# Side-chain requirements of a minibinder for an RsbRD N-terminal domain-containing protein

The surface covered by the binder is formed by several helices and their adjoining loops, and mixes leucine, isoleucine and phenylalanine with polar and charged residues. It belongs to a bacterial RsbT co-antagonist protein RsbRD N-terminal domain-containing protein.

Target sequence: MSTSKLETGSLTLLFRQLVRTAMAAQQVESSEITEFYLVQLLEGFARPGRGELLGRPLALDYLEAFHLPASQRYEKLKRVADTALFVTGIFVDSLERSLVGPDYYASLGANAYARLSAQPPRASLAELFGELAGRFPEFVRVLAEISAQDIFRRHEDTIRLYKRWVHTRGRREADLLVRRGIIPFAPPSNQRH

The binder has 63 residues and meets this surface with two helices.

Starting sequence: MSEKERTVAKGKIVIKEILKEFDELIEKAENDDSMSDDDRKARLFFLRIRRAFNLRLLGIISN

Predicted starting complex, target first:
């Protein structure tokens, strides 16, 4: 284990600072529990997890949750809600270029948190999930503010870079697009490759 | 080197290590014959999203 916890805990410290700064910039105040939840959410998406990955459309996971026993339903709904919040906030620019758009994820996320608030695994979590559900757009703005701190994004250069990537499929071009908020997908017209 | 510069340098090391881990997970998913094509696409989408987040973090702390 290295001595720096940027190491262990420096992503936590980084995210705490980013969340607090973004909340101030967006004039969003929340409970300390909700603030810490956002920090843990961001670190969870940043660090690779063991094994299980989200692999299905979120709407299917949402609908399937209601056919599960309570404990499995909790885990599925939380995964849907957290993923919706993360994607809607951090990658809003990519969603604006997709067919589903931000409203799809925002609706799923808020509804999933509302269900969690109504049937929490512990009574103490009802208020947390209620705040996340009822103020979901505010927390999306907080996460979007964090993503906006990447100063390398420019629309004009991004279009040129995307066209180059479609042609080359190079990893360098893909990584540059990702830093600019574009997730390179294989659109149907790329079948000529 | 200032304390701030030292902290940023350590941050870059950690994030680059995390990016290597996602590269490995992506390669594993790309080569996983036990998945349907749809399941593989969905898993790769989310792995790439999480990798992209770390690339953005690298950009943010490099300011």
């Amino acid at each position: 284990m290295s001595t720096s916890k940027l190491e262990t805990g420096s992503l936590t410290l980084l995210f705490r600072q980013l969340v607090r700064t973004a909340m101030a910039a967006q004039q969003v105040e929340s409970s300390e529990i909700t603030e810490f939840y956002l920090v843990q959410l961001l670190e969870g998406f940043a660090r690779p997890g063991r094994g299980e990955l989200l692999g299905r459309p979120l709407a299917l996971d949402y609908l399937e949750a209601f056919h599960l026993p309570a404990s499995q339903r909790y885990e599925k709904l939380k995964r849907v809600a957290d993923t919706a919040l993360f994607v809607t906030g951090i990658f809003v620019d990519s969603l604006e270029r997709s067919l589903v758009g931000p409203d799809y994820y925002a609706s799923l996320g808020a509804n999933a948190y509302a269900r969690l608030s109504a049937q929490p695994p512990r009574a103490s979590l009802a208020e947390l999930f209620g705040e996340l559900a009822g103020r979901f757009p505010e927390f999306v703005r907080v996460l979007a503010e964090i993503s906006a701190q990447d100063i390398f994004r420019r629309h004009e250069d991004t279009i040129r870079l995307y066209k180059r990537w479609v042609h080359t499929r190079g990893r360098r071009e893909a990584d540059l697009l990702v830093r600019r908020g574009i997730i390179p997908f294989a659109p149907p017209s790329n079948q000529r490759h | 080197m200032s304390e701030k510069e030292r902290t940023v340098a350590k941050g870059k090391i950690v994030i680059k290590e995390i990016l290597k881990e996602f590269d490995e997970l992506i390669e594993k998913a790309e080569n996983d014959d036990s998945m349907s094509d749809d399941d593989r696409k969905a898993r790769l989408f989310f792995l790439r999203i999480r990798r992209a987040f770390n690339l953005r973090l690298l950009g943010i702390i490099s300011n």

Each round makes one edit to the parent, meaning the best design so far, and every edit refers to a binder position. All structures here are computed, so each effect on binding is a prediction rather than a measurement.

## 1. Arginine to asparagine at position 56

Variant p.Arg56Asn is predicted to be affinity-lowering. In the parent, Arg56 on helix 2 hydrogen-bonds to target Ser147 and the backbone of Ile90 and Gly181, rests against Phe91 and forms a salt bridge with Asp93. Asparagine instead touches target Gln149 and Phe152, and the binder shifts. The short, neutral amide probably cannot sustain this network, and the edit is discarded.

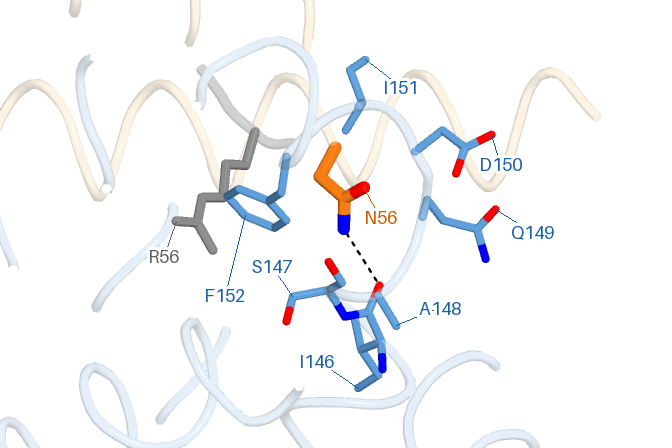
The p.Arg56Asn site, with the old side chain in gray, the new one in orange and target residues, including Ser147, Gln149 and Phe152, in blue. Dashes in these pictures mark polar contacts in a single prediction; only those that persist from model to model count as bonds in the text.

## 2. Asparagine to aspartate at position 54

Carrying p.Asn54Asp, the design is expected to bind far more weakly than the parent. Asn54 on helix 2 lies against target Ala46 and hydrogen-bonds to its backbone. The variant cannot be placed reliably on the target. Aspartate is similar in size but lacks the amide donor, so it may leave a negative charge facing a backbone carbonyl. Asn54 stays.

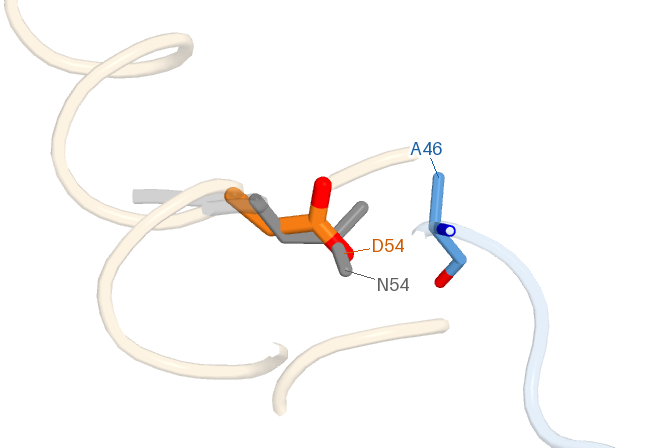
Variant p.Asn54Asp laid onto the parent's pose, beside target Ala46.

## 3. Leucine to arginine at position 55

Modelling places p.Leu55Arg about level with the parent. Leu55 on helix 2 contacts target Asp175, Val178 and Arg179, whereas arginine finds no lasting partner. The binder shifts, its Ile15 reaching target Leu11 while its Phe45 leaves target Phe185. The leucine contacts appear dispensable or readily offset, and the parent is retained.

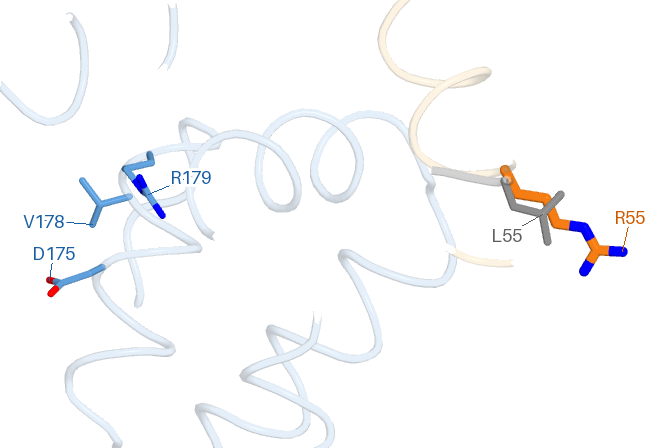
The p.Leu55Arg site with target Asp175, Val178 and Arg179.

## 4. Arginine to tyrosine at position 50

The prediction flags p.Arg50Tyr for a possible large loss of affinity. Arg50 on helix 2 hydrogen-bonds to the backbone of target Phe45 and Arg47 and leans on that phenylalanine. No dependable bound arrangement emerges with tyrosine, whose rigid ring and single hydroxyl presumably cannot replace a flexible side chain bearing several donors. The edit is dropped.

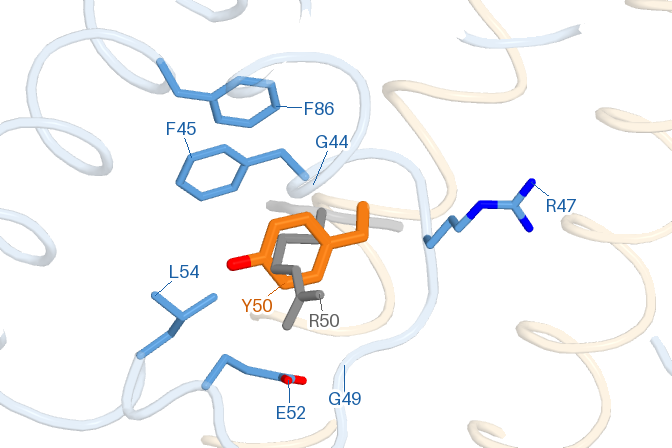
The p.Arg50Tyr site with target Gly44, Phe45, Arg47 and Glu52.

## 5. Glycine to tryptophan at position 59

With p.Gly59Trp, the computed interaction roughly matches the parent's in strength. Gly59, late in helix 2, only grazes target Asp150, Phe152 and Arg179. Tryptophan settles against the latter two, and binder Ile15 meets target Leu11. The added contact brings no clear benefit, perhaps because the site is peripheral, so glycine remains.

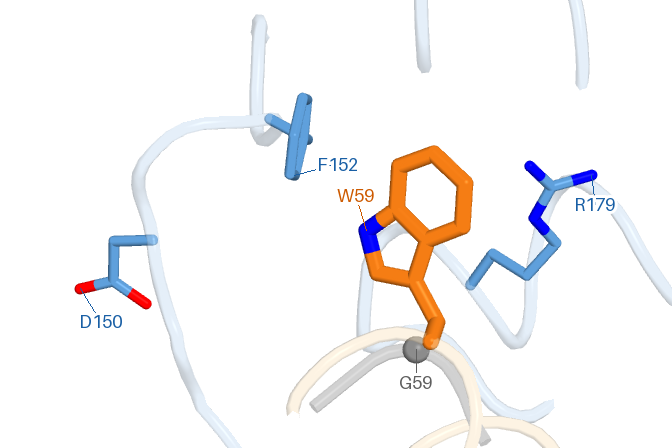
The p.Gly59Trp site with target Asp150, Phe152 and Arg179.

## 6. Leucine to isoleucine at position 57

For p.Leu57Ile, predicted binding is greatly improved relative to the parent. Leu57 on helix 2 touches target Phe15; isoleucine keeps that contact and adds target Leu18. Branching closer to the backbone probably fits this hydrophobic patch better. Binder Ile15 also reaches target Leu11, although that contact accompanies no gain in rounds 3 and 5. This variant becomes the parent.

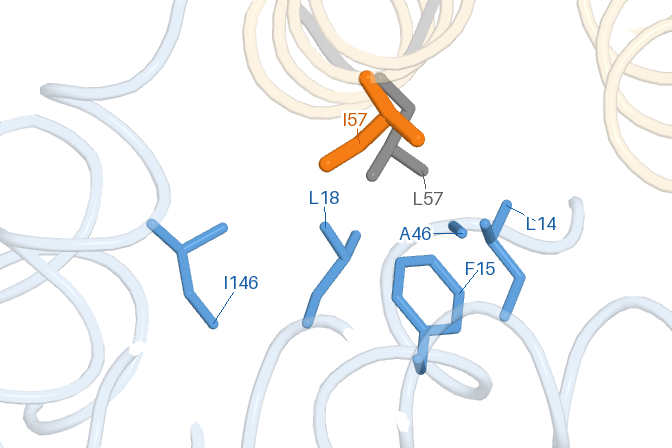
The p.Leu57Ile site with target Leu14, Phe15 and Leu18.

## 7. Isoleucine to glutamine at position 49

Variant p.Ile49Gln is computed to be strongly affinity-lowering. Ile49 on helix 2 sits against target Phe91 and Phe185, and glutamine retains only Phe91. The binder moves, and its Ile18, Ala42 and Ala52 lose contact with target Pro48, Gly55 and Phe91, respectively. Burying a polar amide against aromatic rings is probably costly, and the edit is set aside.

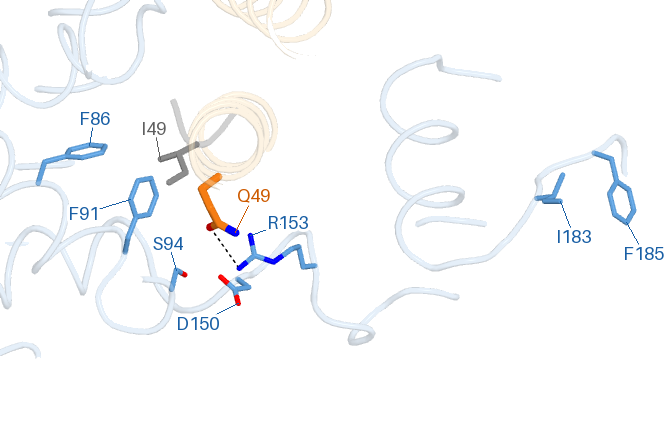
The p.Ile49Gln site with target Phe86, Phe91, Ile183 and Phe185.

## 8. Arginine to phenylalanine at position 56

Carrying p.Arg56Phe, the design is predicted to be a much weaker binder. In the current parent, Arg56 hydrogen-bonds to the target's Ile90 backbone, touches Phe91 and Gly181 and pairs with Asp150. Phenylalanine holds no consistent contact, and the binder is displaced. Together with round 1, this suggests that neither bulk nor polarity alone replaces arginine's reach and charge. Arg56 is kept.

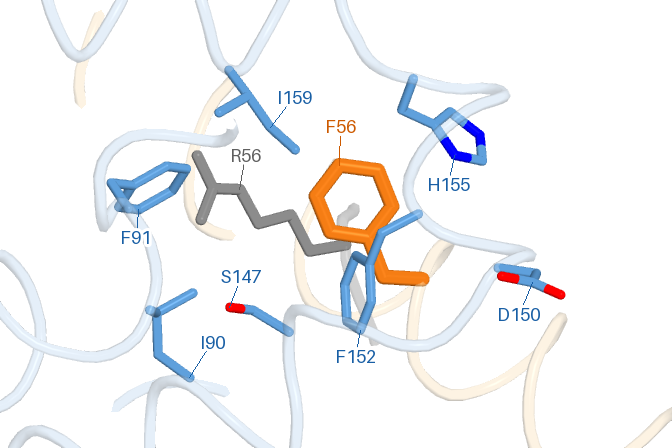
The p.Arg56Phe site with target Ile90, Phe91, Ser147 and Asp150.

## 9. Isoleucine to valine at position 49

The calculation ranks p.Ile49Val roughly alongside the parent. Valine preserves the contact with target Phe91 and exchanges target Phe185 for Ile183. Set against glutamine, it suggests that hydrophobic character matters more here than exact size. The parent is unchanged.

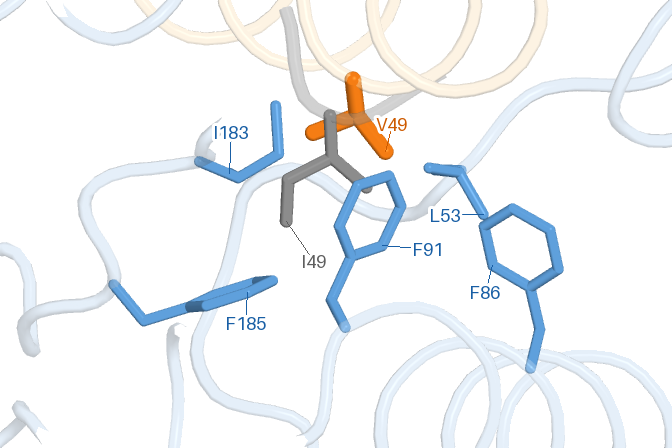
The p.Ile49Val site with target Phe91, Ile183 and Phe185.

## 10. Phenylalanine to isoleucine at position 22

The prediction marks p.Phe22Ile as possibly neutral for affinity. Phe22 on helix 1 spans target Ala46, Arg47 and Pro48, while isoleucine reaches only Pro48, which binder Ile18 now leaves. New contacts elsewhere, including a hydrogen bond from binder Arg50 to the target's Gly44 backbone, may compensate. The edit is not carried forward.

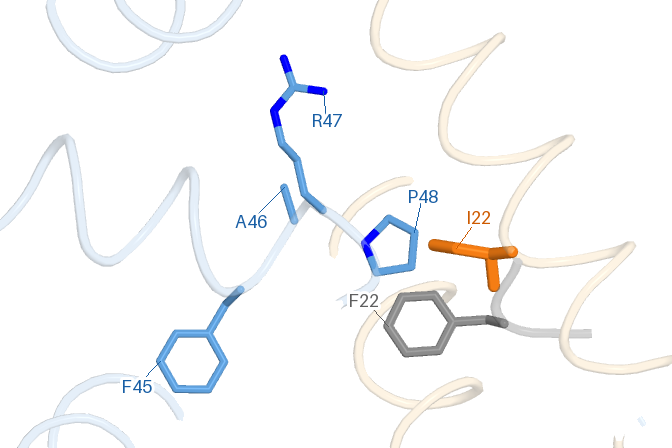
The p.Phe22Ile site with target Ala46, Arg47 and Pro48.

## 11. Isoleucine to asparagine at position 61

With p.Ile61Asn, the modelled interaction is far weaker than the parent's. Ile61, at the end of helix 2, rests on target Leu14, but the variant's placement is too uncertain to assign contacts. Asparagine plausibly removes a hydrophobic anchor and may also loosen the helix end. Isoleucine is retained.

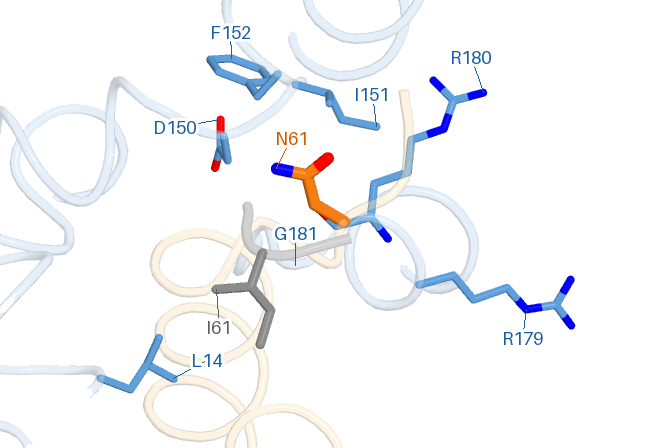
Variant p.Ile61Asn laid onto the parent's pose, with target Leu14, Ile151 and Phe152.

## 12. Phenylalanine to aspartate at position 46

For p.Phe46Asp, computed binding is improved relative to the parent. Phe46 on helix 2 contacts target Leu54. Aspartate keeps this contact, adds target Glu52 and hydrogen-bonds to the backbone of target Leu53 and Leu54. Its carboxylate probably satisfies loop amide groups, as a phenyl ring cannot. Elsewhere, binder Ile49 gains target Leu54, while binder Arg50 trades its hydrogen bond to target Phe45 for packing. The variant, which also carries Ile57, becomes the parent.

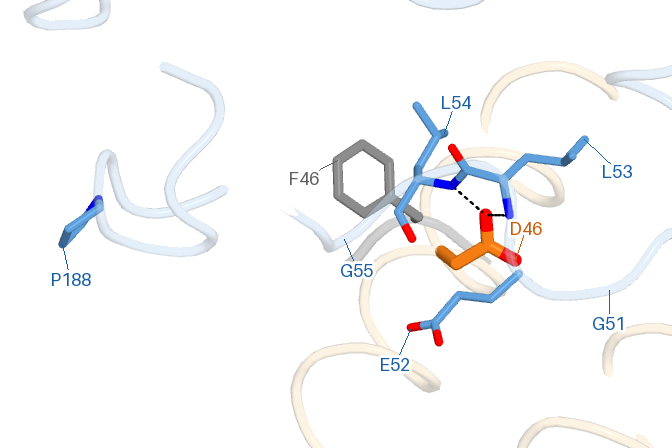
The p.Phe46Asp site with target Glu52, Leu53 and Leu54.

## 13. Isoleucine to leucine at position 49

Variant p.Ile49Leu is predicted to be broadly affinity-preserving. Both side chains lie against target Leu54 and Phe91, consistent with a site that accepts several aliphatic shapes. A few contacts farther along the helix lapse without evident cost, including the salt bridge from binder Arg51 to target Asp175. Ile49 stays.

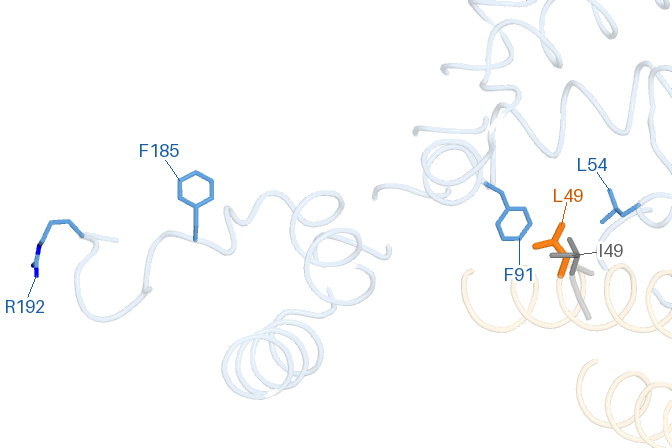
The p.Ile49Leu site with target Leu54, Phe91 and Phe185.

## 14. Alanine to glutamine at position 42

Carrying p.Ala42Gln, the design is expected to bind about as well as the parent. Either residue, early in helix 2, touches target Gly55, while several other contacts rearrange. Glutamine's amide finds no hydrogen-bonding partner on the target, which may explain why its length adds little. Alanine remains.

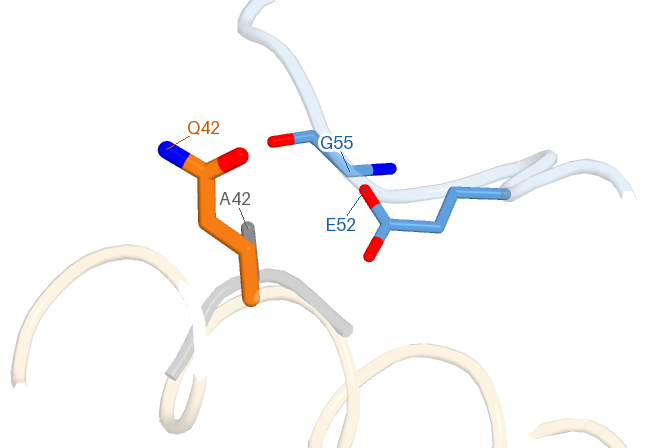
The p.Ala42Gln site with target Glu52 and Gly55.

## 15. Glycine to tyrosine at position 59

Modelling puts p.Gly59Tyr approximately on a par with the parent. Gly59 has no persistent partner here, whereas tyrosine lies against target Arg179, and binder Asp23 gains a salt bridge to target Arg171. As with tryptophan, an aromatic ring adds contact without a clear predicted benefit, and the parent stands.

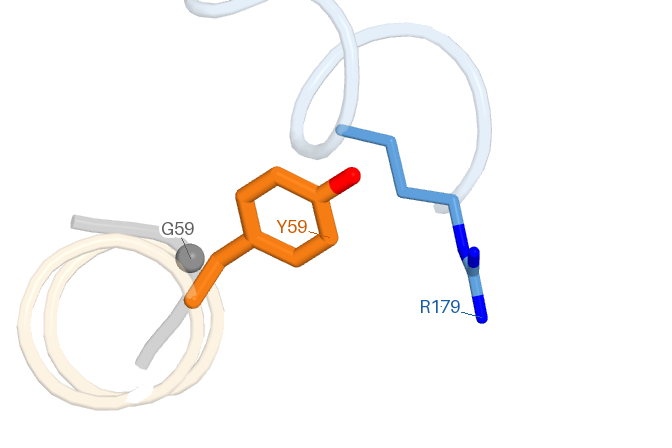
The p.Gly59Tyr site with target Arg179.

## What the target asks of a binder

The best design is p.Phe46Asp/p.Leu57Ile. It is predicted to bind far better than the starting design, and its interface is modelled with confidence.

Final sequence: MSEKERTVAKGKIVIKEILKEFDELIEKAENDDSMSDDDRKARLFDLRIRRAFNLRILGIISN

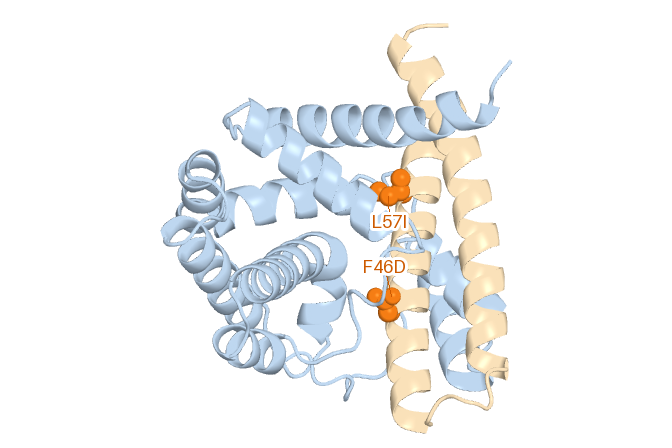
The whole final complex, with the target in pale blue, the binder in pale orange and the p.Phe46Asp/p.Leu57Ile side chains as orange spheres.

The predictions favor an interface carried mainly by helix 2, with hydrophobic side chains matched to the target's nonpolar patches. Binder position 57 prefers isoleucine to leucine against target Phe15 and Leu18, and Ile61 covers target Leu14. Position 49 accepts isoleucine, valine or leucine beside target Phe91. Binder Phe53 sits among target Phe15, Leu42, Ala46, Phe86 and Ile90, although no round tests it.

The favored polar residues engage the target's backbone. Binder Asp46 bonds to target Leu53 and Leu54, binder Arg50 to target Arg47 and Gly51, and binder Asn54 to target Ala46. Position 56 favors arginine, which bonds to target Ser147 in the final model, though its partners vary between designs.

The predictions argue against polar amides at binder positions 49 and 61, aspartate at 54, tyrosine at 50, and asparagine or phenylalanine at 56. The replacements tried at 22, 42, 55 and 59 make little difference, so a close hydrophobic fit and well-placed backbone hydrogen bonds appear more useful than added bulk.